Lecture Notes: Designing a Binder for a Bacteroidaceae Mobilization Protein

The target is a mobilization protein from Bacteroidaceae, shown here as a sequence that may be only one domain of it. Proteins of this class help move mobile DNA between bacteria. Nothing in these notes was made or tested in a laboratory: the structures and the effects on binding are all computed.

Target sequence: MTYSTDRNRRLKELTARFEASADRIRELQDAILENVGTMTPAELDRHLDALRAEQVRCDNIALELLSMTSSRKTEEYREKHRLRAETSRERIKY

The chemical problem is one of mixed character. The site is mostly helical. Nonpolar target residues such as L14, F18, L51, A62 and L66 line much of it, and a loop region adds M39 and Y94. Charged residues, among them D23, R26, E34 and D59, are scattered between them. A binder must cover the greasy surface without stranding charges, its own or the target's.

The starting design is a small protein of three helices joined by loops.

Starting sequence: MDALEILMKHKEKMDDYKKALVEAFKKNIGKSPEEKKRAVREALKGVIPEDSRETKKKLLKKVQKQ

The two are predicted to dock like this:
Amino acid sequence: MTYSTDRNRRLKELTARFEASADRIRELQDAILENVGTMTPAELDRHLDALRAEQVRCDNIALELLSMTSSRKTEEYREKHRLRAETSRERIKY
Amino acid sequence: MDALEILMKHKEKMDDYKKALVEAFKKNIGKSPEEKKRAVREALKGVIPEDSRETKKKLLKKVQKQ
């Protein structure tokens, strides 16, 4: 298998995974907006946790796609993303 | 705008979306289901982030040019 063929296969696989993750993010957002009128705080927290987890998966796939071009810029993003994730773990308080 | 800036901007908009959602949810807890839904949707106008598929298209364009 040639170098170019391996890169194209990985790009295709990563693209499919990214699209699936983006679709799940949209589905979670739609479910929240459709159901927010009857949600308890605990239900909203669970949906927001699922949304956050899927966003992390989506970002990791995006970083894999970027690593095909520059590892230094990818590491800068991972550093900044890590700091933001730590500060955004606030729970809903009523 | 390079690919990293696109990702960071999308992340910031997603964070703003979540904050606006929680604030609207808290403000409207005592209301009817329809009033809550309408109030949350109204509060989120202009805050809903770009679809992640659009972010993906911008990223792939950058990767393919490098």

Each mutant below was built on the running best at that point and compared with it. Try to guess each outcome from the substitutions before reading on.

1. The first mutant carried L7F + Y17R + L21P, all in helix 1. It was predicted to destabilize the complex severely, so the starting design remained the running best. L7 had rested against target A62, L66 and Y77, Y17 against Q29, and L21 against I32. The model settled on no reliable placement for the mutant, so its new contacts cannot be read. One plausible cause is L21P, since proline fits poorly inside a helix.

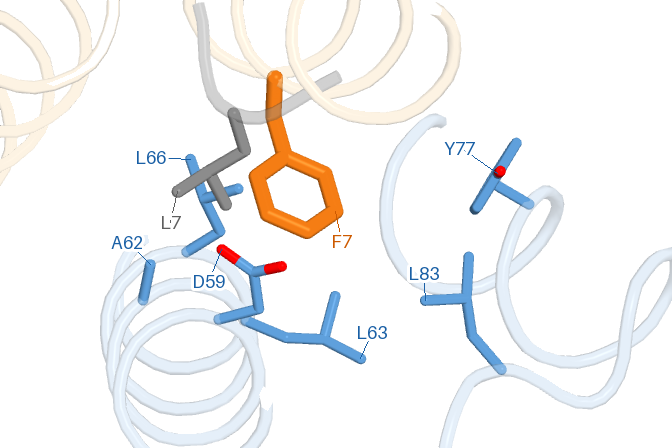
Close-up of L7F near target residues A62, L66 and Y77, with the old side chain gray, the new one orange and the target's residues blue. Throughout, dashed lines are the polar contacts of just the one model drawn; the description keeps to bonds found in a majority of the models.

2. The next mutant combined L7E + K11M in helix 1 with V40K in helix 2. The modelled interface deteriorated sharply, and the running best was kept. L7 had covered A62, L66 and Y77; K11 had formed a salt bridge with target D59 and touched H81; V40 had met V36. No dependable pose emerged for the replacements. Methionine has no charge to offer D59, which may have contributed.

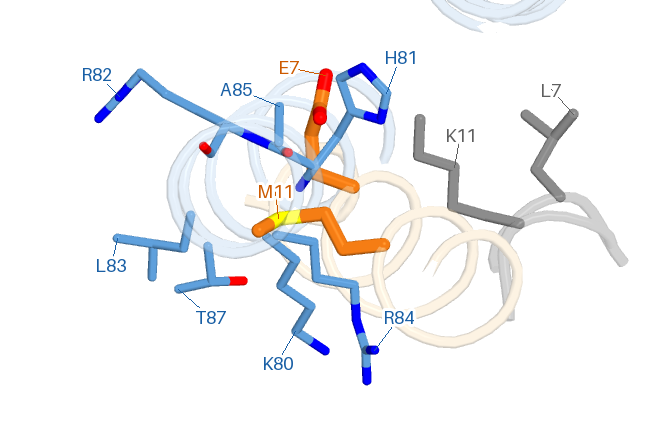
Close-up of L7E and K11M, laid onto the earlier design's pose, with target residues including H81 and R84.

3. This mutant joined L4E + L21K in helix 1 to S52D + L59F in helix 3. It underperformed the running best in silico by a wide margin and was dropped. L4 had sat on target Y77, L21 on I32, S52 on A22, and L59 on A62 and L66. The new arrangement was too uncertain to interpret. Placing charges where two leucines had met largely nonpolar surface probably did not help.

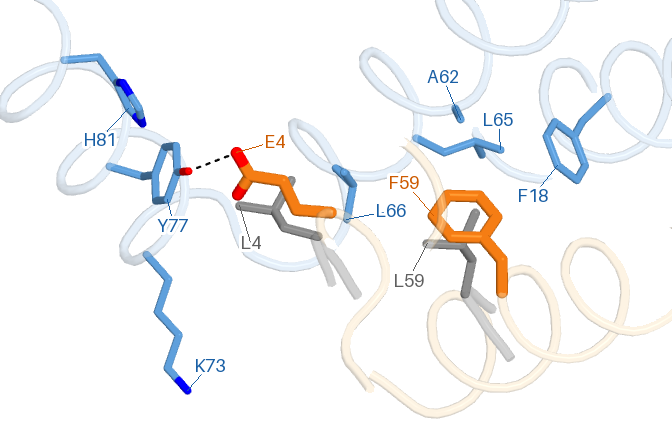
Close-up of L59F and L4E with target residues including A62, L66 and Y77.

4. Here M14L + L21F + K26E in helix 1 came together with R53L in helix 3. The predicted effect was strongly negative, leaving the running best in place. M14 had touched target L51, and L21 had touched I32. K26 had hydrogen-bonded to the backbone of K93 and lain against Y94, while R53 had made only slight contact with A22, D23 and R26. With no trustworthy pose for the mutant, the contacts do not explain the result.

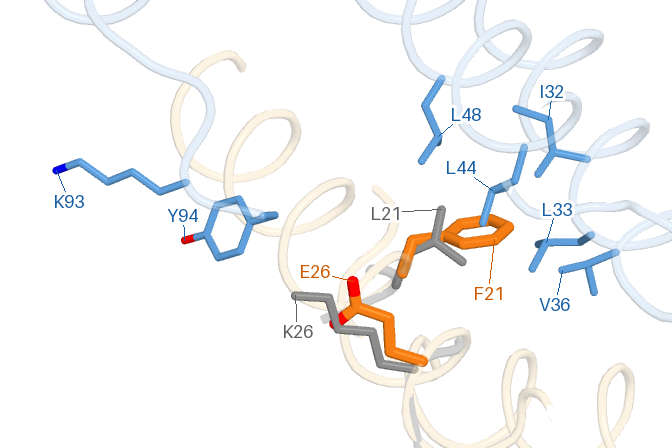
Close-up of L21F and K26E with target residues including I32, K93 and Y94.

5. The fifth mutant held H10Q + F25N + K26W in helix 1 and S52N in helix 3. It was predicted to destabilize the complex, though less drastically than the mutants before it, and was not carried forward. F25 had filled a pocket of V36, M39, P41, L44 and Y94; N25 kept only L44. K26 gave up its hydrogen bond to the K93 backbone and its contact with Y94, and W26 leaned on P41 instead. H10's slight touch on Q55 vanished, whereas N52 exchanged A22 for C58 and a hydrogen bond to Q55. Asparagine is probably too small and polar for the pocket that phenylalanine had occupied.

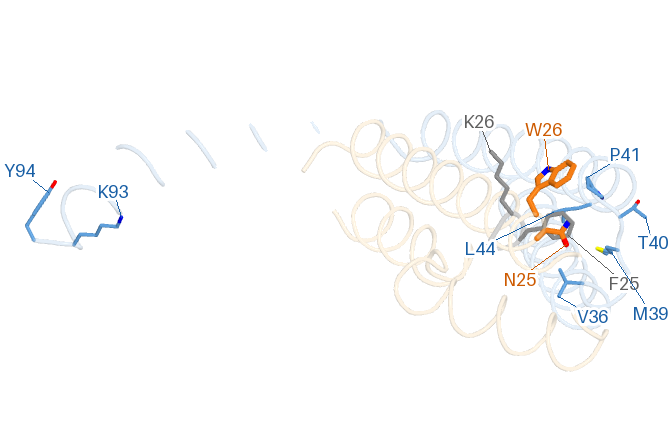
Close-up of F25N and K26W with target residues including V36, P41, L44 and Y94.

6. This mutant paired E12R + K18S in helix 1 with K36E in helix 2. The modelled interface again deteriorated greatly, and the running best stood. E12 had formed a salt bridge with target R84, K18 had rested on L51, and K36 had lain against G37. The mutant's own contacts could not be resolved. E12R set a positive charge where the partner was already positive, so repulsion is a reasonable suspicion.

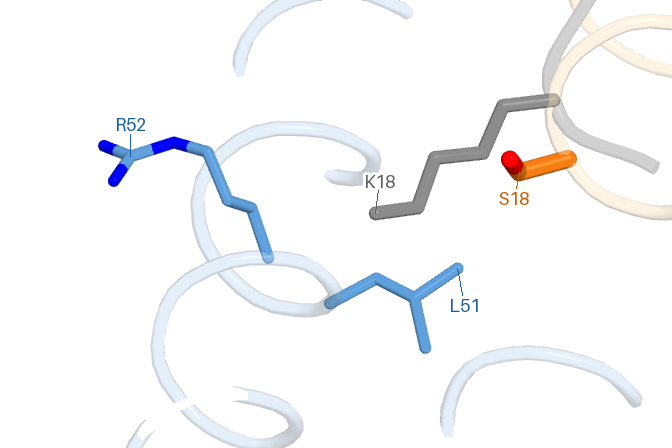
Close-up of K18S, laid onto the earlier design's pose, with target residues L51 and R52.

7. The mutant with M8E + M14R in helix 1 and R53K + K56W in helix 3 came next. It outperformed its parent in silico and became the new running best. E8 traded contact with Y77 and K80 for a hydrogen bond to Y77. R14 left L51 but reached Q55 and formed a salt bridge with D59. K53 turned a glancing contact into a salt bridge with D23, with E19 and A22 alongside. K56 had paired with E19 and touched F18; W56 instead spread over L14, T15, F18, I61 and L65, and hydrogen-bonded to T15. A better match of charge and greasy surface may explain the gain, but the four substitutions cannot be credited separately.

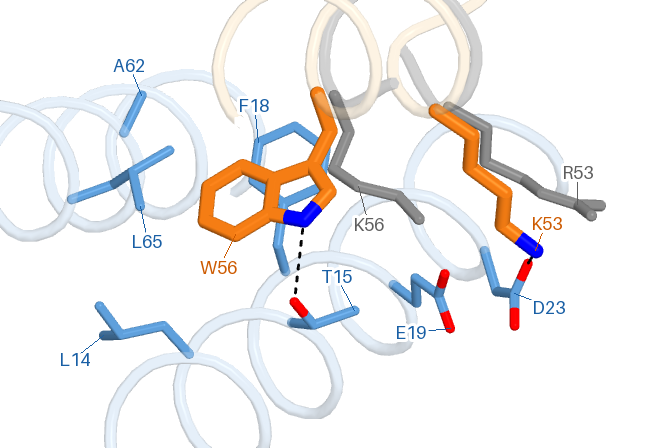
Close-up of K56W and R53K with target residues including L14, F18, D23 and L65.

8. On this new background, E8L + K11R in helix 1 were combined with V63P near the end of helix 3. The mutant was predicted to weaken the complex, and the running best did not change. L8 lost the hydrogen bond to Y77 and rested on H81. R11 gained a salt bridge with D59 but gave up K11's hydrogen bond to Y77 and came close to R91, another positive charge. At position 63, the binder's backbone hydrogen bond to R7 disappeared, along with contact to L65, L66 and T69. That loss of contact at P63 is the plainest candidate for the decline.

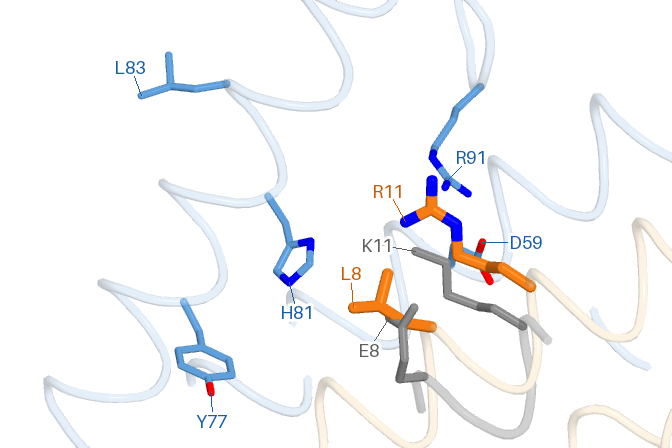
Close-up of K11R and E8L with target residues including D59, Y77, H81 and R91.

9. The next mutant brought together R14S in helix 1, K36I + V40F in helix 2 and W56F in helix 3. It underperformed heavily in silico and was set aside. S14 still reached Q55, now with a hydrogen bond, but lost the salt bridge with D59. I36 added V36 to its contact with G37, and F40 stayed on V36. F56 kept L14, T15, F18 and L65 but lost I61 and the hydrogen bond to T15. Serine's lack of charge at position 14 may have been costly, although any of the four could have contributed.

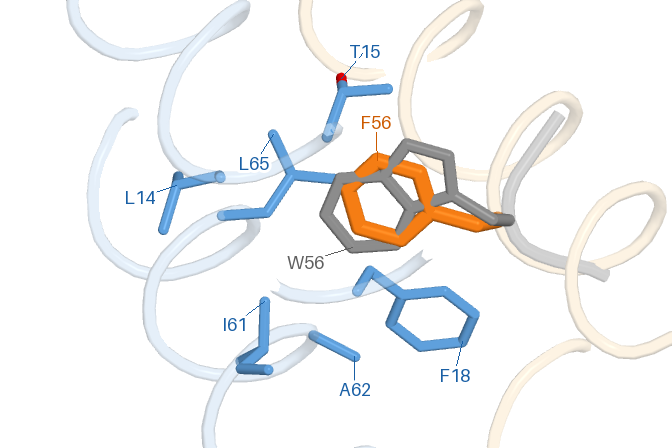
Close-up of W56F with target residues including L14, T15, F18 and I61.

10. This mutant carried F25R in helix 1, K37R in helix 2 and L59Q in helix 3. The predicted effect was severely negative, so its parent was retained. F25 had been surrounded by V36, M39, P41 and L44; K37 had formed a salt bridge with E34; L59 had only grazed A62, L65 and L66. The mutant's pose was too unsure to show what replaced these contacts. A charged arginine in the nonpolar pocket around position 25 is a likely liability.

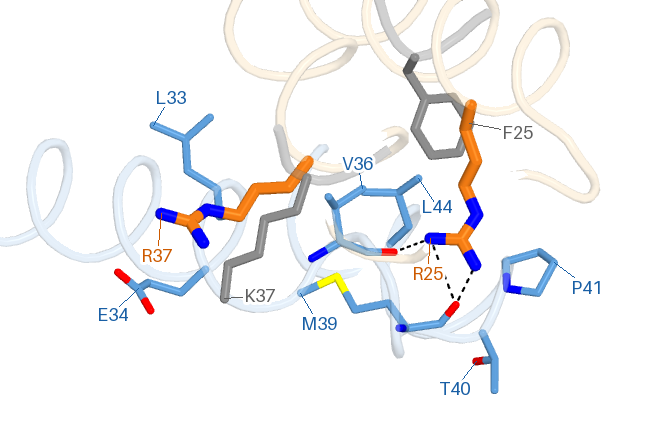
Close-up of F25R and K37R with target residues including E34, V36, P41 and L44.

11. Next, L7F + K18I in helix 1 were joined by S52D in helix 3. The mutant was predicted to stabilize the complex, and it became the running best. L7 had touched A62 and L63; F7 covered both and extended to D59, L66 and Y77. K18 had only skimmed L48, whereas I18 settled on L51. Position 52 stayed on F18 before and after. Larger nonpolar side chains at 7 and 18 probably suited this greasy surface, though their shares cannot be separated. The same L7F had appeared in the first mutant, in different company and with a different result.

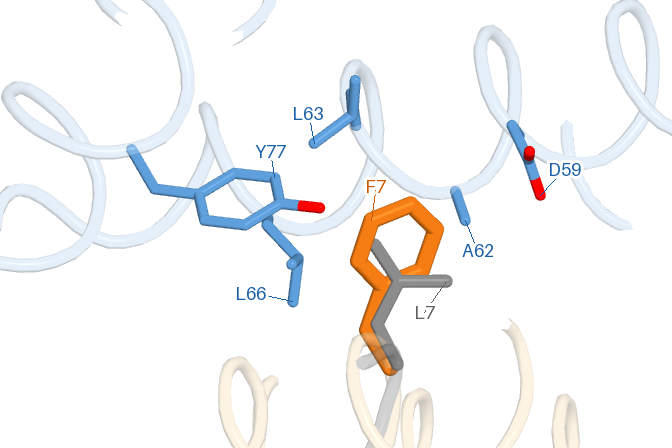
Close-up of L7F with target residues D59, A62, L63, L66 and Y77.

12. The mutant K37N + D51H + K53N changed helix 2, the following loop and helix 3. It was predicted to destabilize the complex badly, and the running best held. K37 had bridged to E34, D51 to R26, and K53 to D23; all three salt bridges were lost. N37 and N53 retained only faint contacts, and H51 had no stable one. W56 also lost its hydrogen bond to T15. The likely reason is electrostatic: neutral asparagine cannot replace lysine's charge opposite E34 or D23.

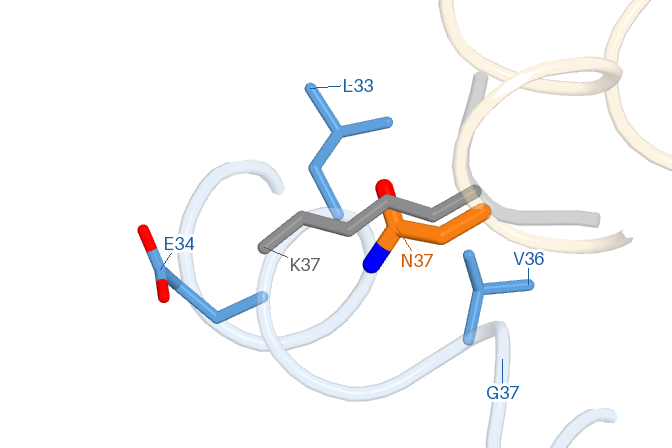
Close-up of K37N with target residues L33, E34, V36 and G37.

13. This mutant held Y17K + I18T in helix 1, V63I in helix 3 and Q66M at the C-terminal end. The modelled interface worsened, and the mutant was not adopted. Y17's faint contact with L33 went, as did I18's contact with L51. I63 kept its backbone hydrogen bond to R7 and its contact with L65, but swapped T69 for L66. M66 still sat on T69. Elsewhere, D51 lost its salt bridge with R26. Threonine, smaller and more polar than isoleucine, was perhaps a poor match for L51.

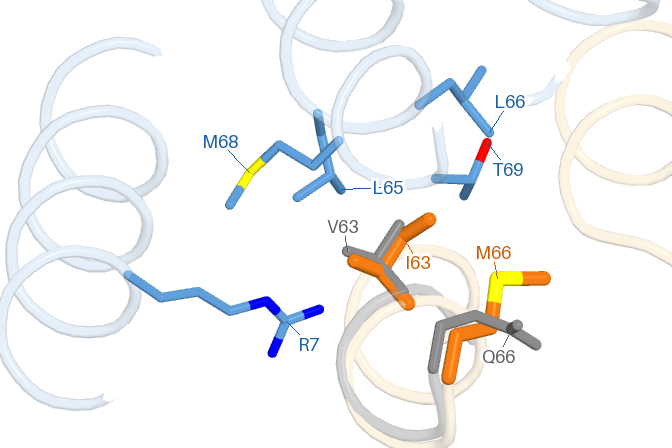
Close-up of V63I and Q66M with target residues including R7, L65, L66 and T69.

14. F7M in helix 1, K37V in helix 2 and D52Y in helix 3 made up the next mutant. It underperformed the running best in silico, which therefore stayed. M7 kept A62, L63 and Y77 but lost D59 and L66. V37 lost the salt bridge with E34 and made only weak contact nearby. Y52, by contrast, added A22, I25, C58 and a hydrogen bond to Q55 to its contact with F18. Those additions did not offset the rest; valine's missing charge opposite E34 is one plausible reason.

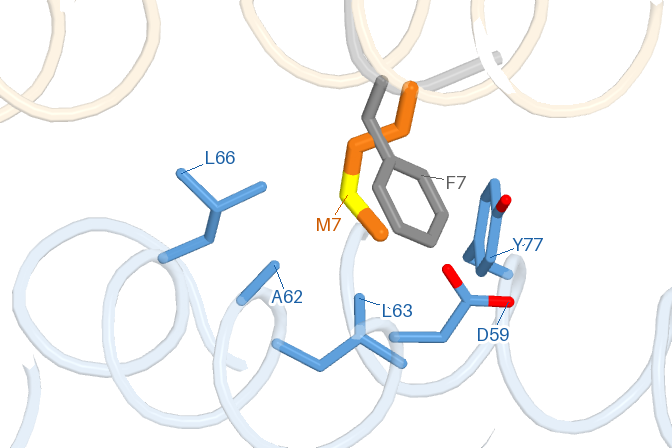
Close-up of F7M with target residues D59, A62, L63, L66 and Y77.

15. The following mutant combined A3L + L4Y + F25K in helix 1 with P33G at the start of helix 2. Its predicted effect was strongly negative, and it went no further. L3 firmed up a weak contact with L66. Y4 kept K73 and Y77, reached L66 and T74, and hydrogen-bonded to T74's side chain and backbone. K25 hydrogen-bonded to the backbone of V36 and M39 but lost P41 and Y94, while G33 lost T38 and held G37 only loosely. The gains near the start of helix 1 did not rescue the mutant, perhaps because lysine brought charge into a nonpolar pocket.

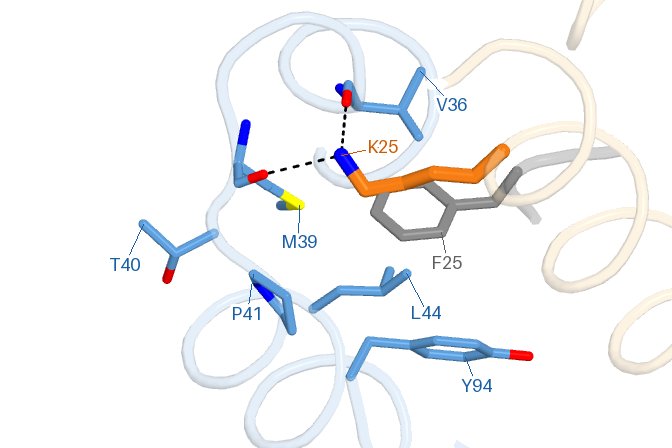
Close-up of F25K with target residues including V36, M39, P41 and Y94.

16. This mutant had E8P + K11S in helix 1, K36F in helix 2 and Q66M at the C-terminal end. The complex was predicted to be far less stable, and the running best was unchanged. E8 had rested on Y77, K11 had lightly met D59, Y77 and H81, K36 had touched G37, and Q66 had touched T69. No usable pose was obtained for the replacements. Proline within helix 1 is a reasonable suspect, but not a proven one.

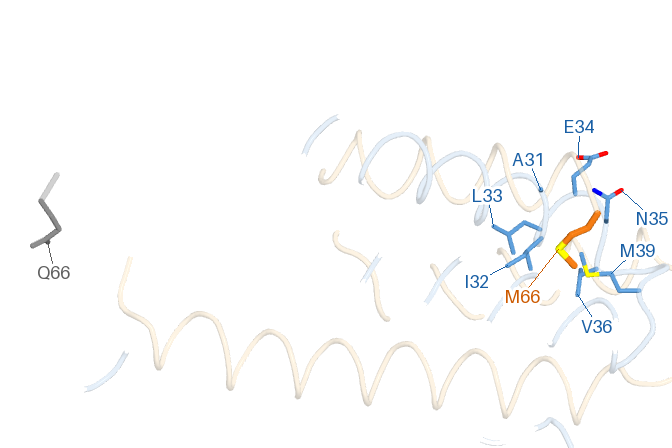
Close-up of Q66M, laid onto the earlier design's pose, with target residues including I32, E34 and V36.

17. I29L in the loop after helix 1 was combined with K37R + R41L in helix 2. The predicted effect was essentially neutral, so the running best was kept. L29 moved from Y94 to P41. R37 preserved the salt bridge with E34 and the contact with V36, and added a hydrogen bond to the backbone of L33. L41 still touched L33 but lost R41's hydrogen bond to that backbone and its salt bridge with E34. The positive charge kept at position 37 may have compensated for the one lost at 41.

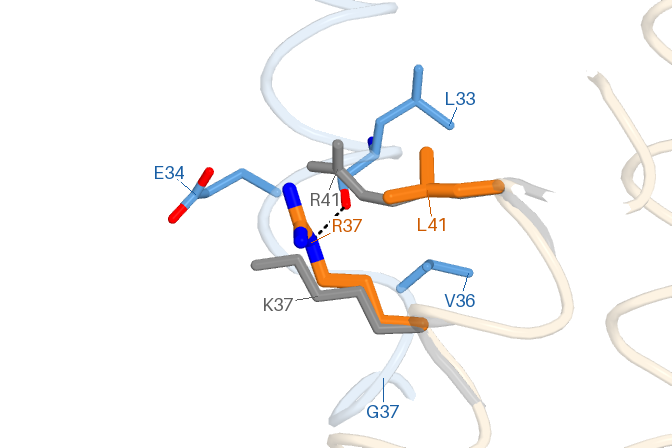
Close-up of K37R and R41L with target residues L33, E34, V36 and G37.

The overall best was therefore the mutant that introduced L7F + K18I + S52D on top of M8E + M14R + R53K + K56W. Its modelled interface improved greatly on the starting design.

Final sequence: MDALEIFEKHKEKRDDYIKALVEAFKKNIGKSPEEKKRAVREALKGVIPEDDKETWKKLLKKVQKQ

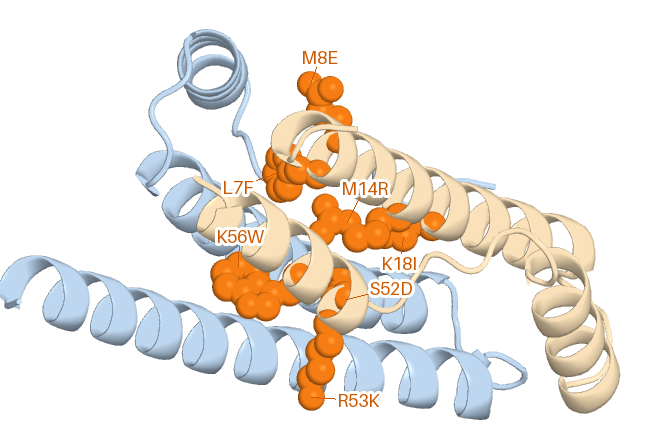
The whole final complex, with the target pale blue, the binder pale orange and the side chains that differ from the start shown as orange spheres.

What does this target want from a binder? Every mutant changed several residues at once, so these lessons are tendencies in the predictions, not isolated effects.

The predictions favor large nonpolar side chains where the binder meets greasy surface. Phenylalanine at 25 fills the pocket of V36, M39, P41, L44 and Y94; asparagine, arginine and lysine there all appeared in mutants that lost ground. Phenylalanine at 7 and tryptophan at 56 cover broad nonpolar patches, and tryptophan adds a hydrogen bond to T15. Methionine at 7 and phenylalanine at 56 reached less of the target, each in a weaker mutant. Isoleucine at 18 suits L51, while serine and threonine there came with losses.

Charges are best matched to their partners: arginine at 14 with D59, lysine at 53 with D23, aspartate at 51 with R26, and a positive residue at 37 with E34. At 37, asparagine and valine both accompanied losses. Arginine kept the salt bridge in a mutant that broke even, yet also appeared in one that failed badly. Position 41 seems more forgiving, at least when 37 stays positive.

What to avoid, on this evidence, is charge or small polar groups in the pocket around position 25, loss of a charge that has a partner, and proline within the helices. Proline at 8, 21 and 63 appeared only in mutants predicted to be worse, though never alone. Extra contacts are no guarantee either: tyrosine at 4 and at 52 gained several, and neither mutant was predicted to bind better.